Designing a minibinder against a bacterial BrnT family toxin

The target is a bacterial BrnT family toxin: MFEWDSKKADSNEAKHGVSFEEASRAFFDPGGLDGEDLAHSLKEERRYRLAQSVAGNLLVIVYTIRSRGHEKTIRLISARPANHKEKTRYQDAED

The starting minibinder is: MKRFSEFLSPNATREDLREYMVQLVRYMEKRSPEEMIPKLDEFIREVREALEKAPEPQKAMIEKIIEILEFARSLYLDKLKEANQ

This is the structural model for those sequences.
């Protein structure tokens, strides 16, 4: 269901301090915000998620959705801590 | 694991409902698909019942929780299919 390239996960954690395991947990945040859905069928599209992990860290996650027949897989591309503007956007959406 | 009704009050916030989902993720980490699929069916029933009774302002958040529970269930079904290969 979640997948990622292990080398990219290692470099992302070295650079940003965020494991893809932690990032995958942010998909369970009911307050999470997803970026623009630019769906073109047959194409991988980049999407953004602004959401809290289980640990409470607010993350920006770049991912794609891959379809294999009727199954969908979330492919993680990058994850990083949210910046100040992104934290404000998340807080305003709670309002 | 606490029942969904313990997190829902007339004034429940998004953070209260997030805490239910945090509890869910931690509960799931130690359990097999065979254990979790029937448990998730039970949780989905509980949350759907709460949705029927919920004040209108809370319904959207509760619907998101149902979507996430169904997503979690599908993850376990995929694991079960792979294990039966």
């Amino acid at each position: 269901m979640f997948e990622w390239d292990s080398k990219k996960a290692d470099s992302n954690e070295a650079k940003h301090g965020v494991s893809f395991e932690e990032a995958s947990r942010a998909f369970f945040d009911p307050g999470g915000l997803d970026g623009e859905d630019l769906a073109h069928s047959l194409k991988e599209e980049r999407r953004y998620r602004l959401a809290q992990s289980v640990a409470g860290n607010l993350l920006v996650i770049v991912y794609t959705i891959r379809s294999r027949g009727h199954e969908k897989t979330i492919r993680l591309i990058s994850a990083r801590p949210a910046n100040h503007k992104e934290k404000t956007r998340y807080q305003d959406a709670e309002d | 694991m606490k029942r969904f009704s313990e997190f829902l009050s007339p004034n429940a916030t998004r953070e209260d409902l997030r805490e239910y989902m945090v509890q869910l993720v931690r509960y799931m980490e130690k359990r097999s698909p065979e254990e979790m699929i029937p448990k998730l069916d039970e949780f989905i029933r509980e949350v759907r019942e709460a949705l029927e009774k919920a004040p209108e302002p809370q319904k959207a958040m509760i619907e998101k929780i149902i979507e996430i529970l169904e997503f979690a269930r599908s993850l376990y079904l995929d694991k079960l299919k792979e294990a039966n290969q």

All structures and effects on binding described here are a prediction model's presumably reasonable guesses, not measurements.

The first candidate changes the binder's phenylalanine 71 to isoleucine. This helix 3 ring rests against the target's Phe2, Phe28 and Ile74. The mutation is expected to reduce affinity sharply, so the starting design remains the parent sequence. No reliable bound structure emerges, but a shorter, branched side chain probably cannot span that hydrophobic patch.

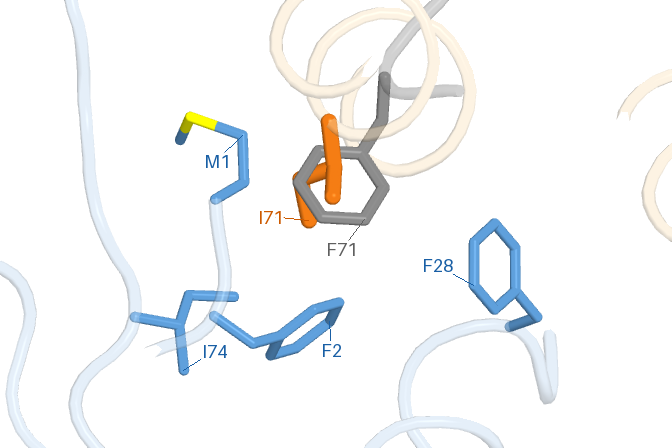
Phenylalanine 71 to isoleucine, with the old side chain gray, the new one orange, and target Met1, Phe2, Phe28 and Ile74 blue. These views use one predicted model apiece and draw its polar contacts as dashes; the description keeps to bonds found in a majority of the models.

The next candidate combines valine 22 to serine, phenylalanine 71 to tyrosine and serine 74 to isoleucine. Val22, on helix 1, touches target Val54, Phe71 covers the hydrophobic patch, and Ser74 has no consistent partner. The set is computed to be strongly unfavorable and is dropped. Its placement is uncertain, though added polarity at two nonpolar contacts is a plausible cause.

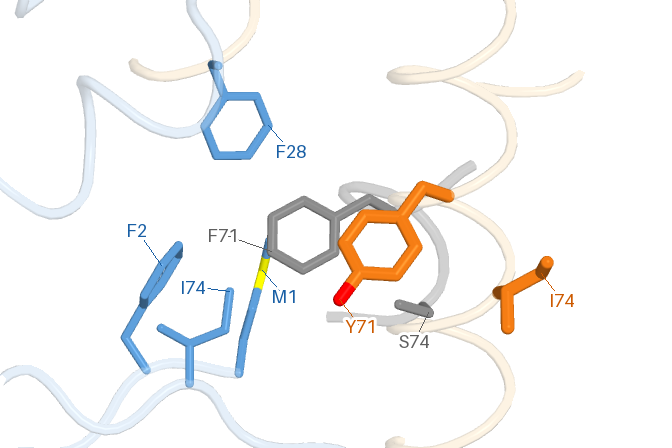
Phenylalanine 71 to tyrosine and serine 74 to isoleucine, near target Met1, Phe2, Phe28 and Ile74.

Leucine 75 to methionine alters a helix 3 residue lying against target Met1. This is expected to enhance affinity and enters the parent sequence. Met75 keeps that contact and adds target Phe2, perhaps because its unbranched chain reaches farther. Elsewhere, binder Arg18 gains contact with target Asp29.

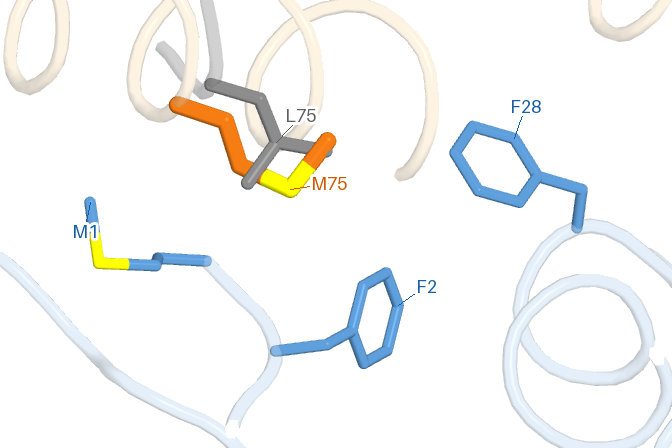
Leucine 75 to methionine, beside target Met1, Phe2 and Phe28.

Arginine 14 to histidine comes with arginine 18 to methionine, isoleucine 65 to glutamine and methionine 75 to alanine. On helix 1, Arg14 and Arg18 hydrogen-bond to the target backbone at Tyr90 and Ser53, respectively. Ile65 touches target Pro30, and Met75 meets target Met1 and Phe2. Together the mutations are expected to reduce affinity greatly and are discarded. No dependable complex is predicted, possibly because hydrogen bonding and nonpolar packing suffer at once.

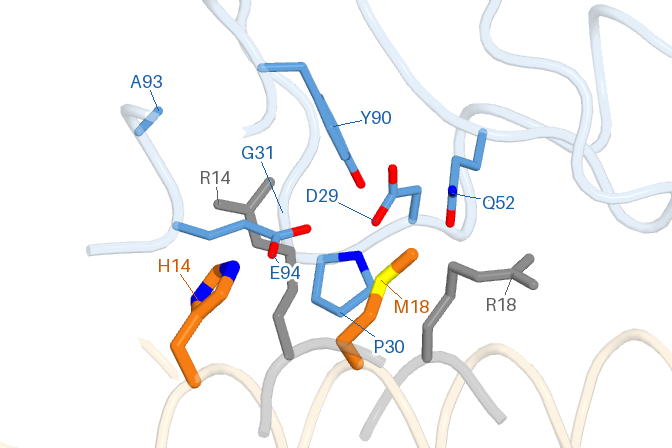
Arginine 18 to methionine and arginine 14 to histidine, near target Asp29, Pro30, Tyr90 and Glu94.

Another candidate carries valine 22 to phenylalanine, aspartate 78 to glutamine and glutamate 82 to arginine. Val22 touches only target Val54, Asp78 sits near the like-charged target Glu71, and Glu82 grazes target Met1. The combination is computed to be favorable and becomes the parent sequence. Phe22 spreads across target Phe28, Asp29, Gln52, Ser53 and Val54, Gln78 meets target Met1 and Glu71, and Arg82 has no stable partner. Binder Arg18 trades its backbone hydrogen bond for one to target Tyr90 and a salt bridge to target Glu94. Broader packing and relief of charge repulsion may both contribute.

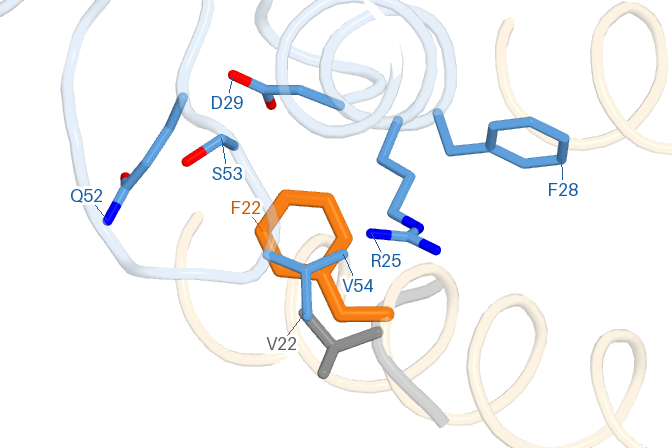
Valine 22 to phenylalanine, among target Phe28, Asp29, Gln52, Ser53 and Val54.

Glutamate 29 to aspartate shortens a helix 1 side chain that forms a salt bridge with target Arg25. Predicted affinity is about the same, and the parent sequence stays. The bridge survives, suggesting that either length can deliver the charge.

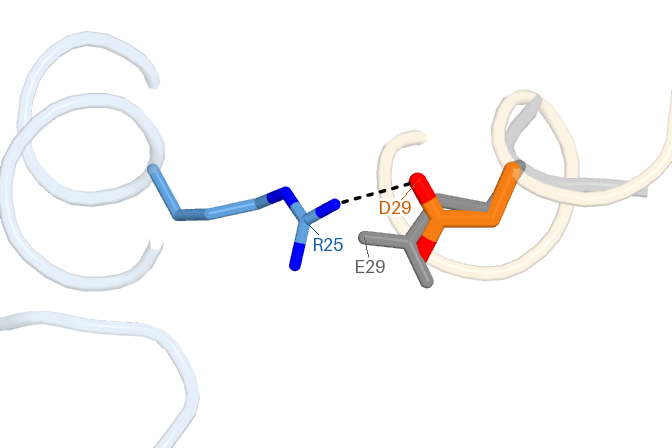
Glutamate 29 to aspartate, beside target Arg25.

Next come arginine 14 to glutamate, methionine 28 to isoleucine, isoleucine 65 to tryptophan and phenylalanine 71 to tyrosine. Arg14 contacts target Gly31, Ala93 and Glu94, Met28 touches target Phe28, Ile65 meets target Pro30, and Phe71 lies on target Phe2 and Ile74. Computed to be highly unfavorable, this candidate is set aside. It has no trustworthy bound arrangement, so repulsion from target Glu94 and crowding at target Pro30 are only possibilities.

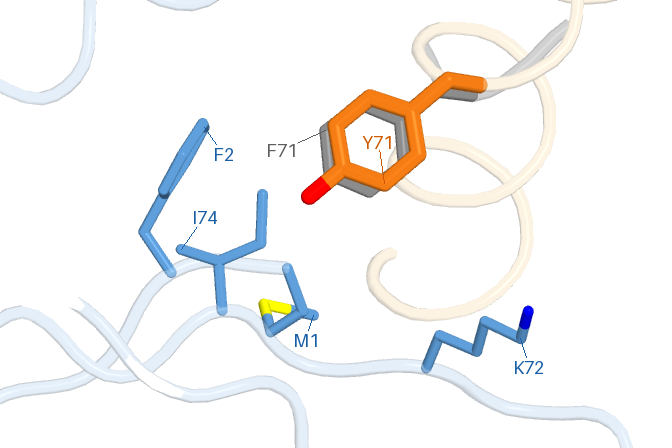
Phenylalanine 71 to tyrosine, overlaid on the parent's pose with target Met1, Phe2, Lys72 and Ile74.

Phenylalanine 22 to tyrosine is tried with arginine 26 to aspartate, isoleucine 68 to alanine and phenylalanine 71 to tyrosine. Both rings occupy the patches already described, Arg26 brushes target Val54, and Ile68 lies against target Phe28 and Pro30. These mutations are expected to reduce affinity substantially and are not kept. Tyr22 hydrogen-bonds to the target backbone at Gln52 and Ser53, and Tyr71 does so at Met1. However, target Phe28 loses its contacts with binder positions 22, 28 and 72, and Ala68 hardly reaches it. The new hydrogen bonds apparently cannot repay the lost packing.

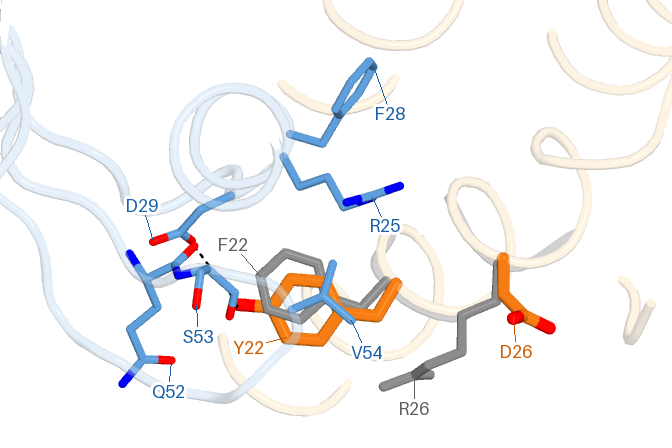
Phenylalanine 22 to tyrosine and arginine 26 to aspartate, near target Phe28, Gln52, Ser53 and Val54.

Lysine 79 to arginine changes a helix 3 residue that only skims target Met1. The swap is computed to be neutral and is not adopted. Arg79 is just as peripheral and carries the same charge, which probably explains the result.

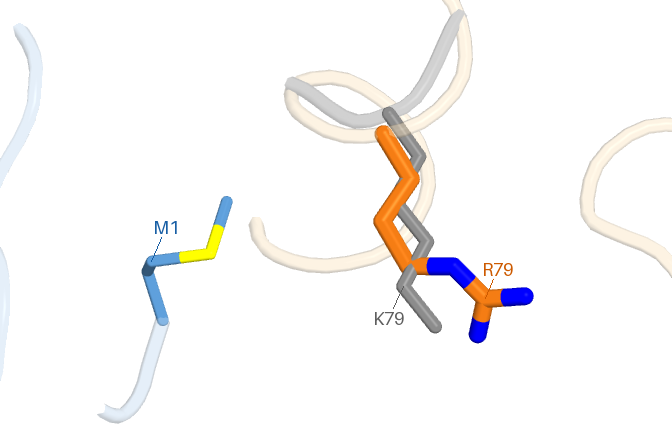
Lysine 79 to arginine, near target Met1.

The following candidate joins arginine 14 to isoleucine, leucine 17 to phenylalanine, glutamate 29 to aspartate and tyrosine 76 to histidine. Arg14 hydrogen-bonds to the target backbone at Gly31 and Ala93, Leu17 grazes target Pro30, Glu29 pairs with target Arg25, and Tyr76 has no regular target contact. This set is expected to enhance affinity, and all four mutations pass into the parent sequence. Ile14 nestles against target Pro30, Gly31 and Glu94, while the other three behave much like their predecessors. Binder Arg26 now rests on target Val54, and Phe71 regains target Phe28. Closer overall packing may be responsible, but no single mutation can take the credit.

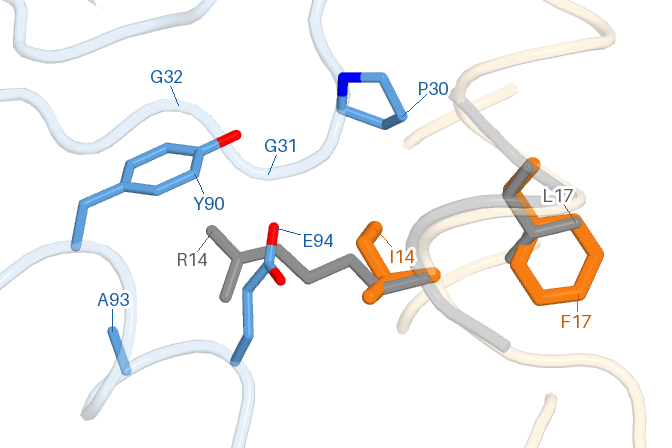
Arginine 14 to isoleucine and leucine 17 to phenylalanine, near target Pro30, Gly31, Ala93 and Glu94.

Arginine 18 to aspartate reverses the charge of a residue that forms salt bridges with target Asp29 and Glu94 and a hydrogen bond with target Tyr90. The mutation is computed to be very unfavorable and is rejected. No credible pose results, most likely because a short acid now faces two other acids.

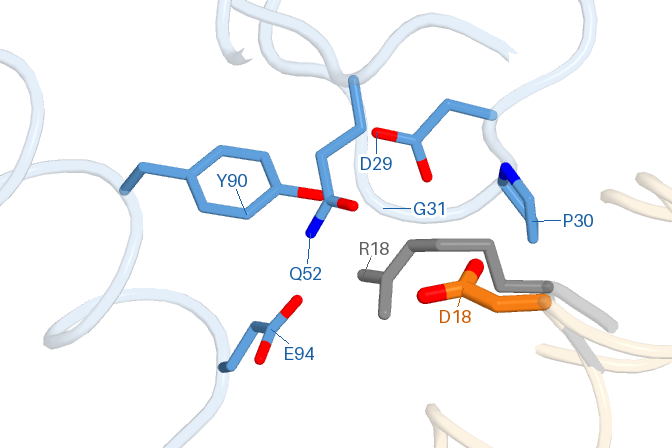
Arginine 18 to aspartate, overlaid on the parent's pose with target Asp29, Gln52, Tyr90 and Glu94.

Phenylalanine 17 to isoleucine accompanies methionine 21 to asparagine and lysine 81 to glutamate. Met21 lies on target Phe28 and Pro30, while Phe17 and Lys81 lightly touch target Pro30 and Glu71, respectively. The trio is expected to reduce affinity markedly, leaving the parent sequence in place. Ile17 reaches target Pro30 and Asn21 hydrogen-bonds to the backbone of target Phe28, but binder Met61 and Ile65 lose target Pro30, and Ile14 loses target Gly31. A polar residue in this nonpolar cluster may unsettle its neighbors.

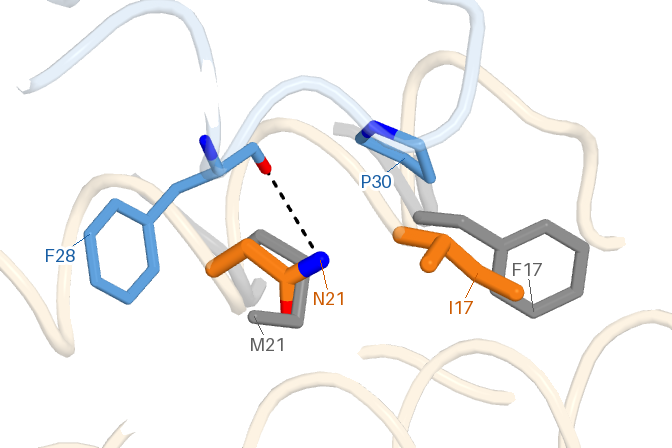
Methionine 21 to asparagine and phenylalanine 17 to isoleucine, beside target Phe28 and Pro30.

Phenylalanine 17 to leucine is combined with phenylalanine 71 to isoleucine, glutamine 78 to histidine and arginine 82 to threonine. Phe17 skims target Pro30, and Phe71 fills its hydrophobic patch. Gln78 and Arg82 both touch target Met1 in this parent, with Gln78 also hydrogen-bonding to the backbone of target Lys72. The result is computed to be strongly unfavorable, and nothing carries forward. His78 hydrogen-bonds to target Glu71, but Ile71 and Thr82 make no lasting contact. Losing the ring at 71 is a likely contributor, since that mutation alone has a large predicted cost in the starting design.

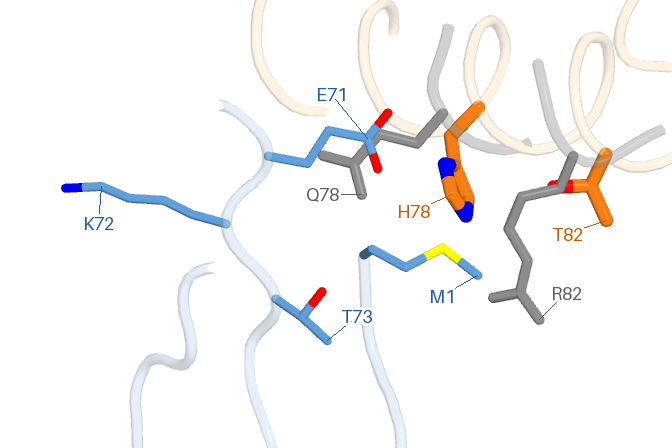
Glutamine 78 to histidine and arginine 82 to threonine, near target Met1, Glu71, Lys72 and Thr73.

Another set comprises arginine 18 to tyrosine, arginine 26 to lysine and glutamine 78 to lysine. Arg18 bridges target Asp29 and Glu94, Arg26 touches target Val54, and Gln78 contacts target Met1, Glu71 and Lys72. It is expected to reduce affinity severely and is abandoned. The complex cannot be placed with confidence, but tyrosine's inability to form those salt bridges is a reasonable suspect.

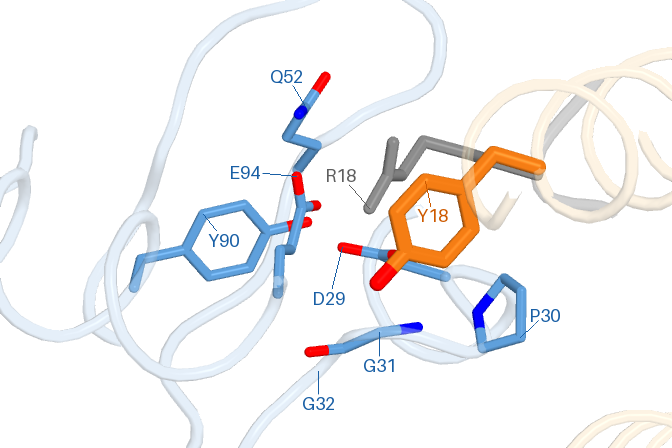
Arginine 18 to tyrosine, overlaid on the parent's pose with target Asp29, Pro30, Tyr90 and Glu94.

Methionine 75 to tyrosine replaces a side chain now resting on target Phe2. This is computed to be unfavorable, so methionine stays. Tyr75 touches target Met1 instead, as leucine does in the starting design, suggesting that reaching target Phe2 is what sets methionine apart.

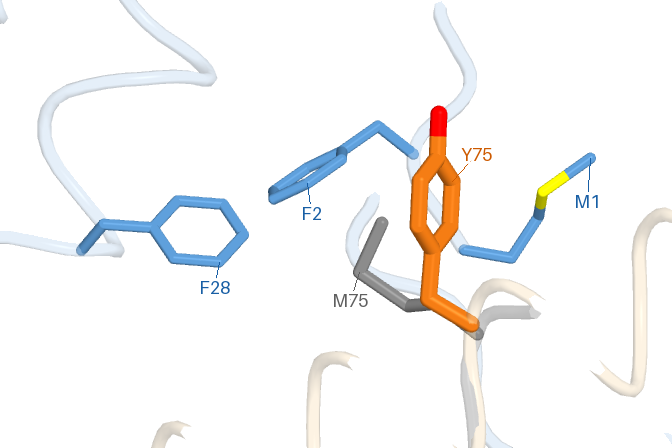
Methionine 75 to tyrosine, beside target Met1, Phe2 and Phe28.

On helix 3, a candidate brings together lysine 64 to tyrosine, phenylalanine 71 to tryptophan and lysine 81 to isoleucine. Lys64 touches target Pro30, Phe71 covers target Phe2, Phe28 and Ile74, and Lys81 brushes target Glu71. The changes are expected to reduce affinity and are left out. Tyr64 keeps its partner, Trp71 adds target Phe27, and Ile81 has no stable contact, while binder Ile65 loses target Pro30. The larger rings may shift the helix, but the contacts do not clearly explain the result.

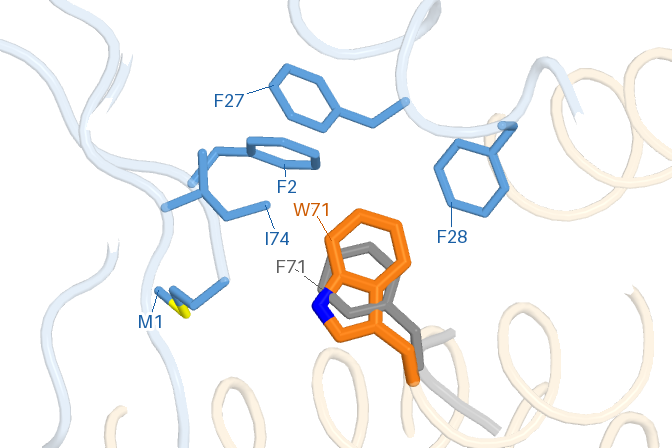
Phenylalanine 71 to tryptophan, among target Phe2, Phe27, Phe28 and Ile74.

Aspartate 29 to glutamate restores the binder's original residue at the salt bridge with target Arg25. Expected affinity is essentially unchanged, and the parent sequence keeps aspartate. Glutamate retains the bridge and also lies against that arginine, again implying that length matters little here.

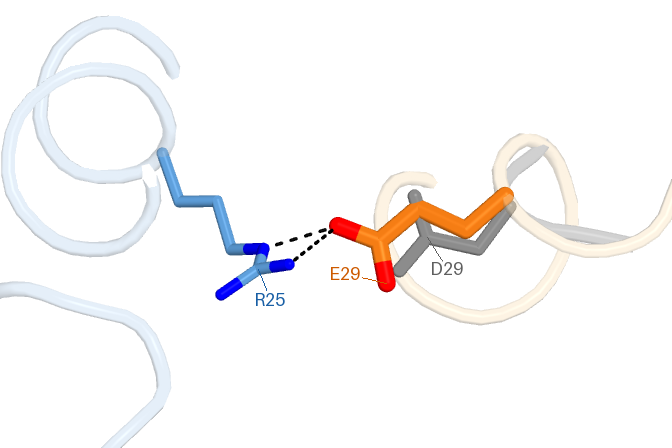
Aspartate 29 to glutamate, beside target Arg25.

The best design overall carries Ile14, Phe17, Phe22, Asp29, Met75, His76, Gln78 and Arg82, which together are expected to enhance affinity greatly over the start. Its sequence is: MKRFSEFLSPNATIEDFREYMFQLVRYMDKRSPEEMIPKLDEFIREVREALEKAPEPQKAMIEKIIEILEFARSMHLQKLKRANQ

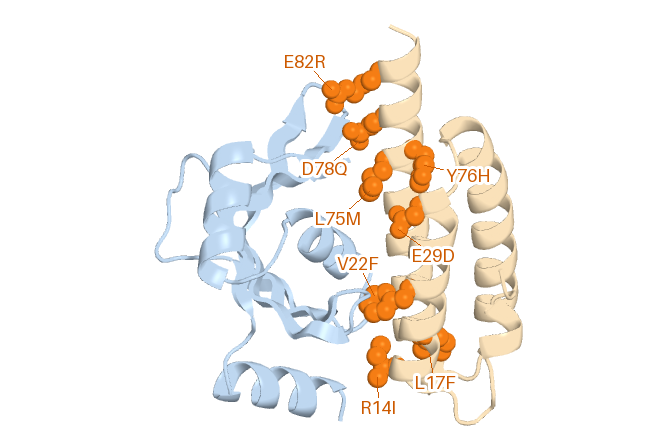
The final complex, with the target pale blue, the binder pale orange, and side chains that differ from the start as orange spheres.

The predictions favor a binder that covers target Phe28 and Pro30 with nonpolar side chains, here Met21, Val25, Met28, Met61, Ile65, Ile68 and Ala72. They also favor phenylalanine at binder position 71 and flexible methionine at 75, both against target Phe2. The main charged anchors are arginine at binder position 18, facing target Asp29 and Glu94, and either acid at 29, facing target Arg25. Nonpolar Ile14, aromatic Phe22 and neutral Gln78 round out the binder's interface, although each is supported only as part of a combination. The predictions argue against an acid at 18, isoleucine at 71 and tyrosine at 75 and, less directly, against shrinking the nonpolar residues or trading their packing for hydrogen bonds.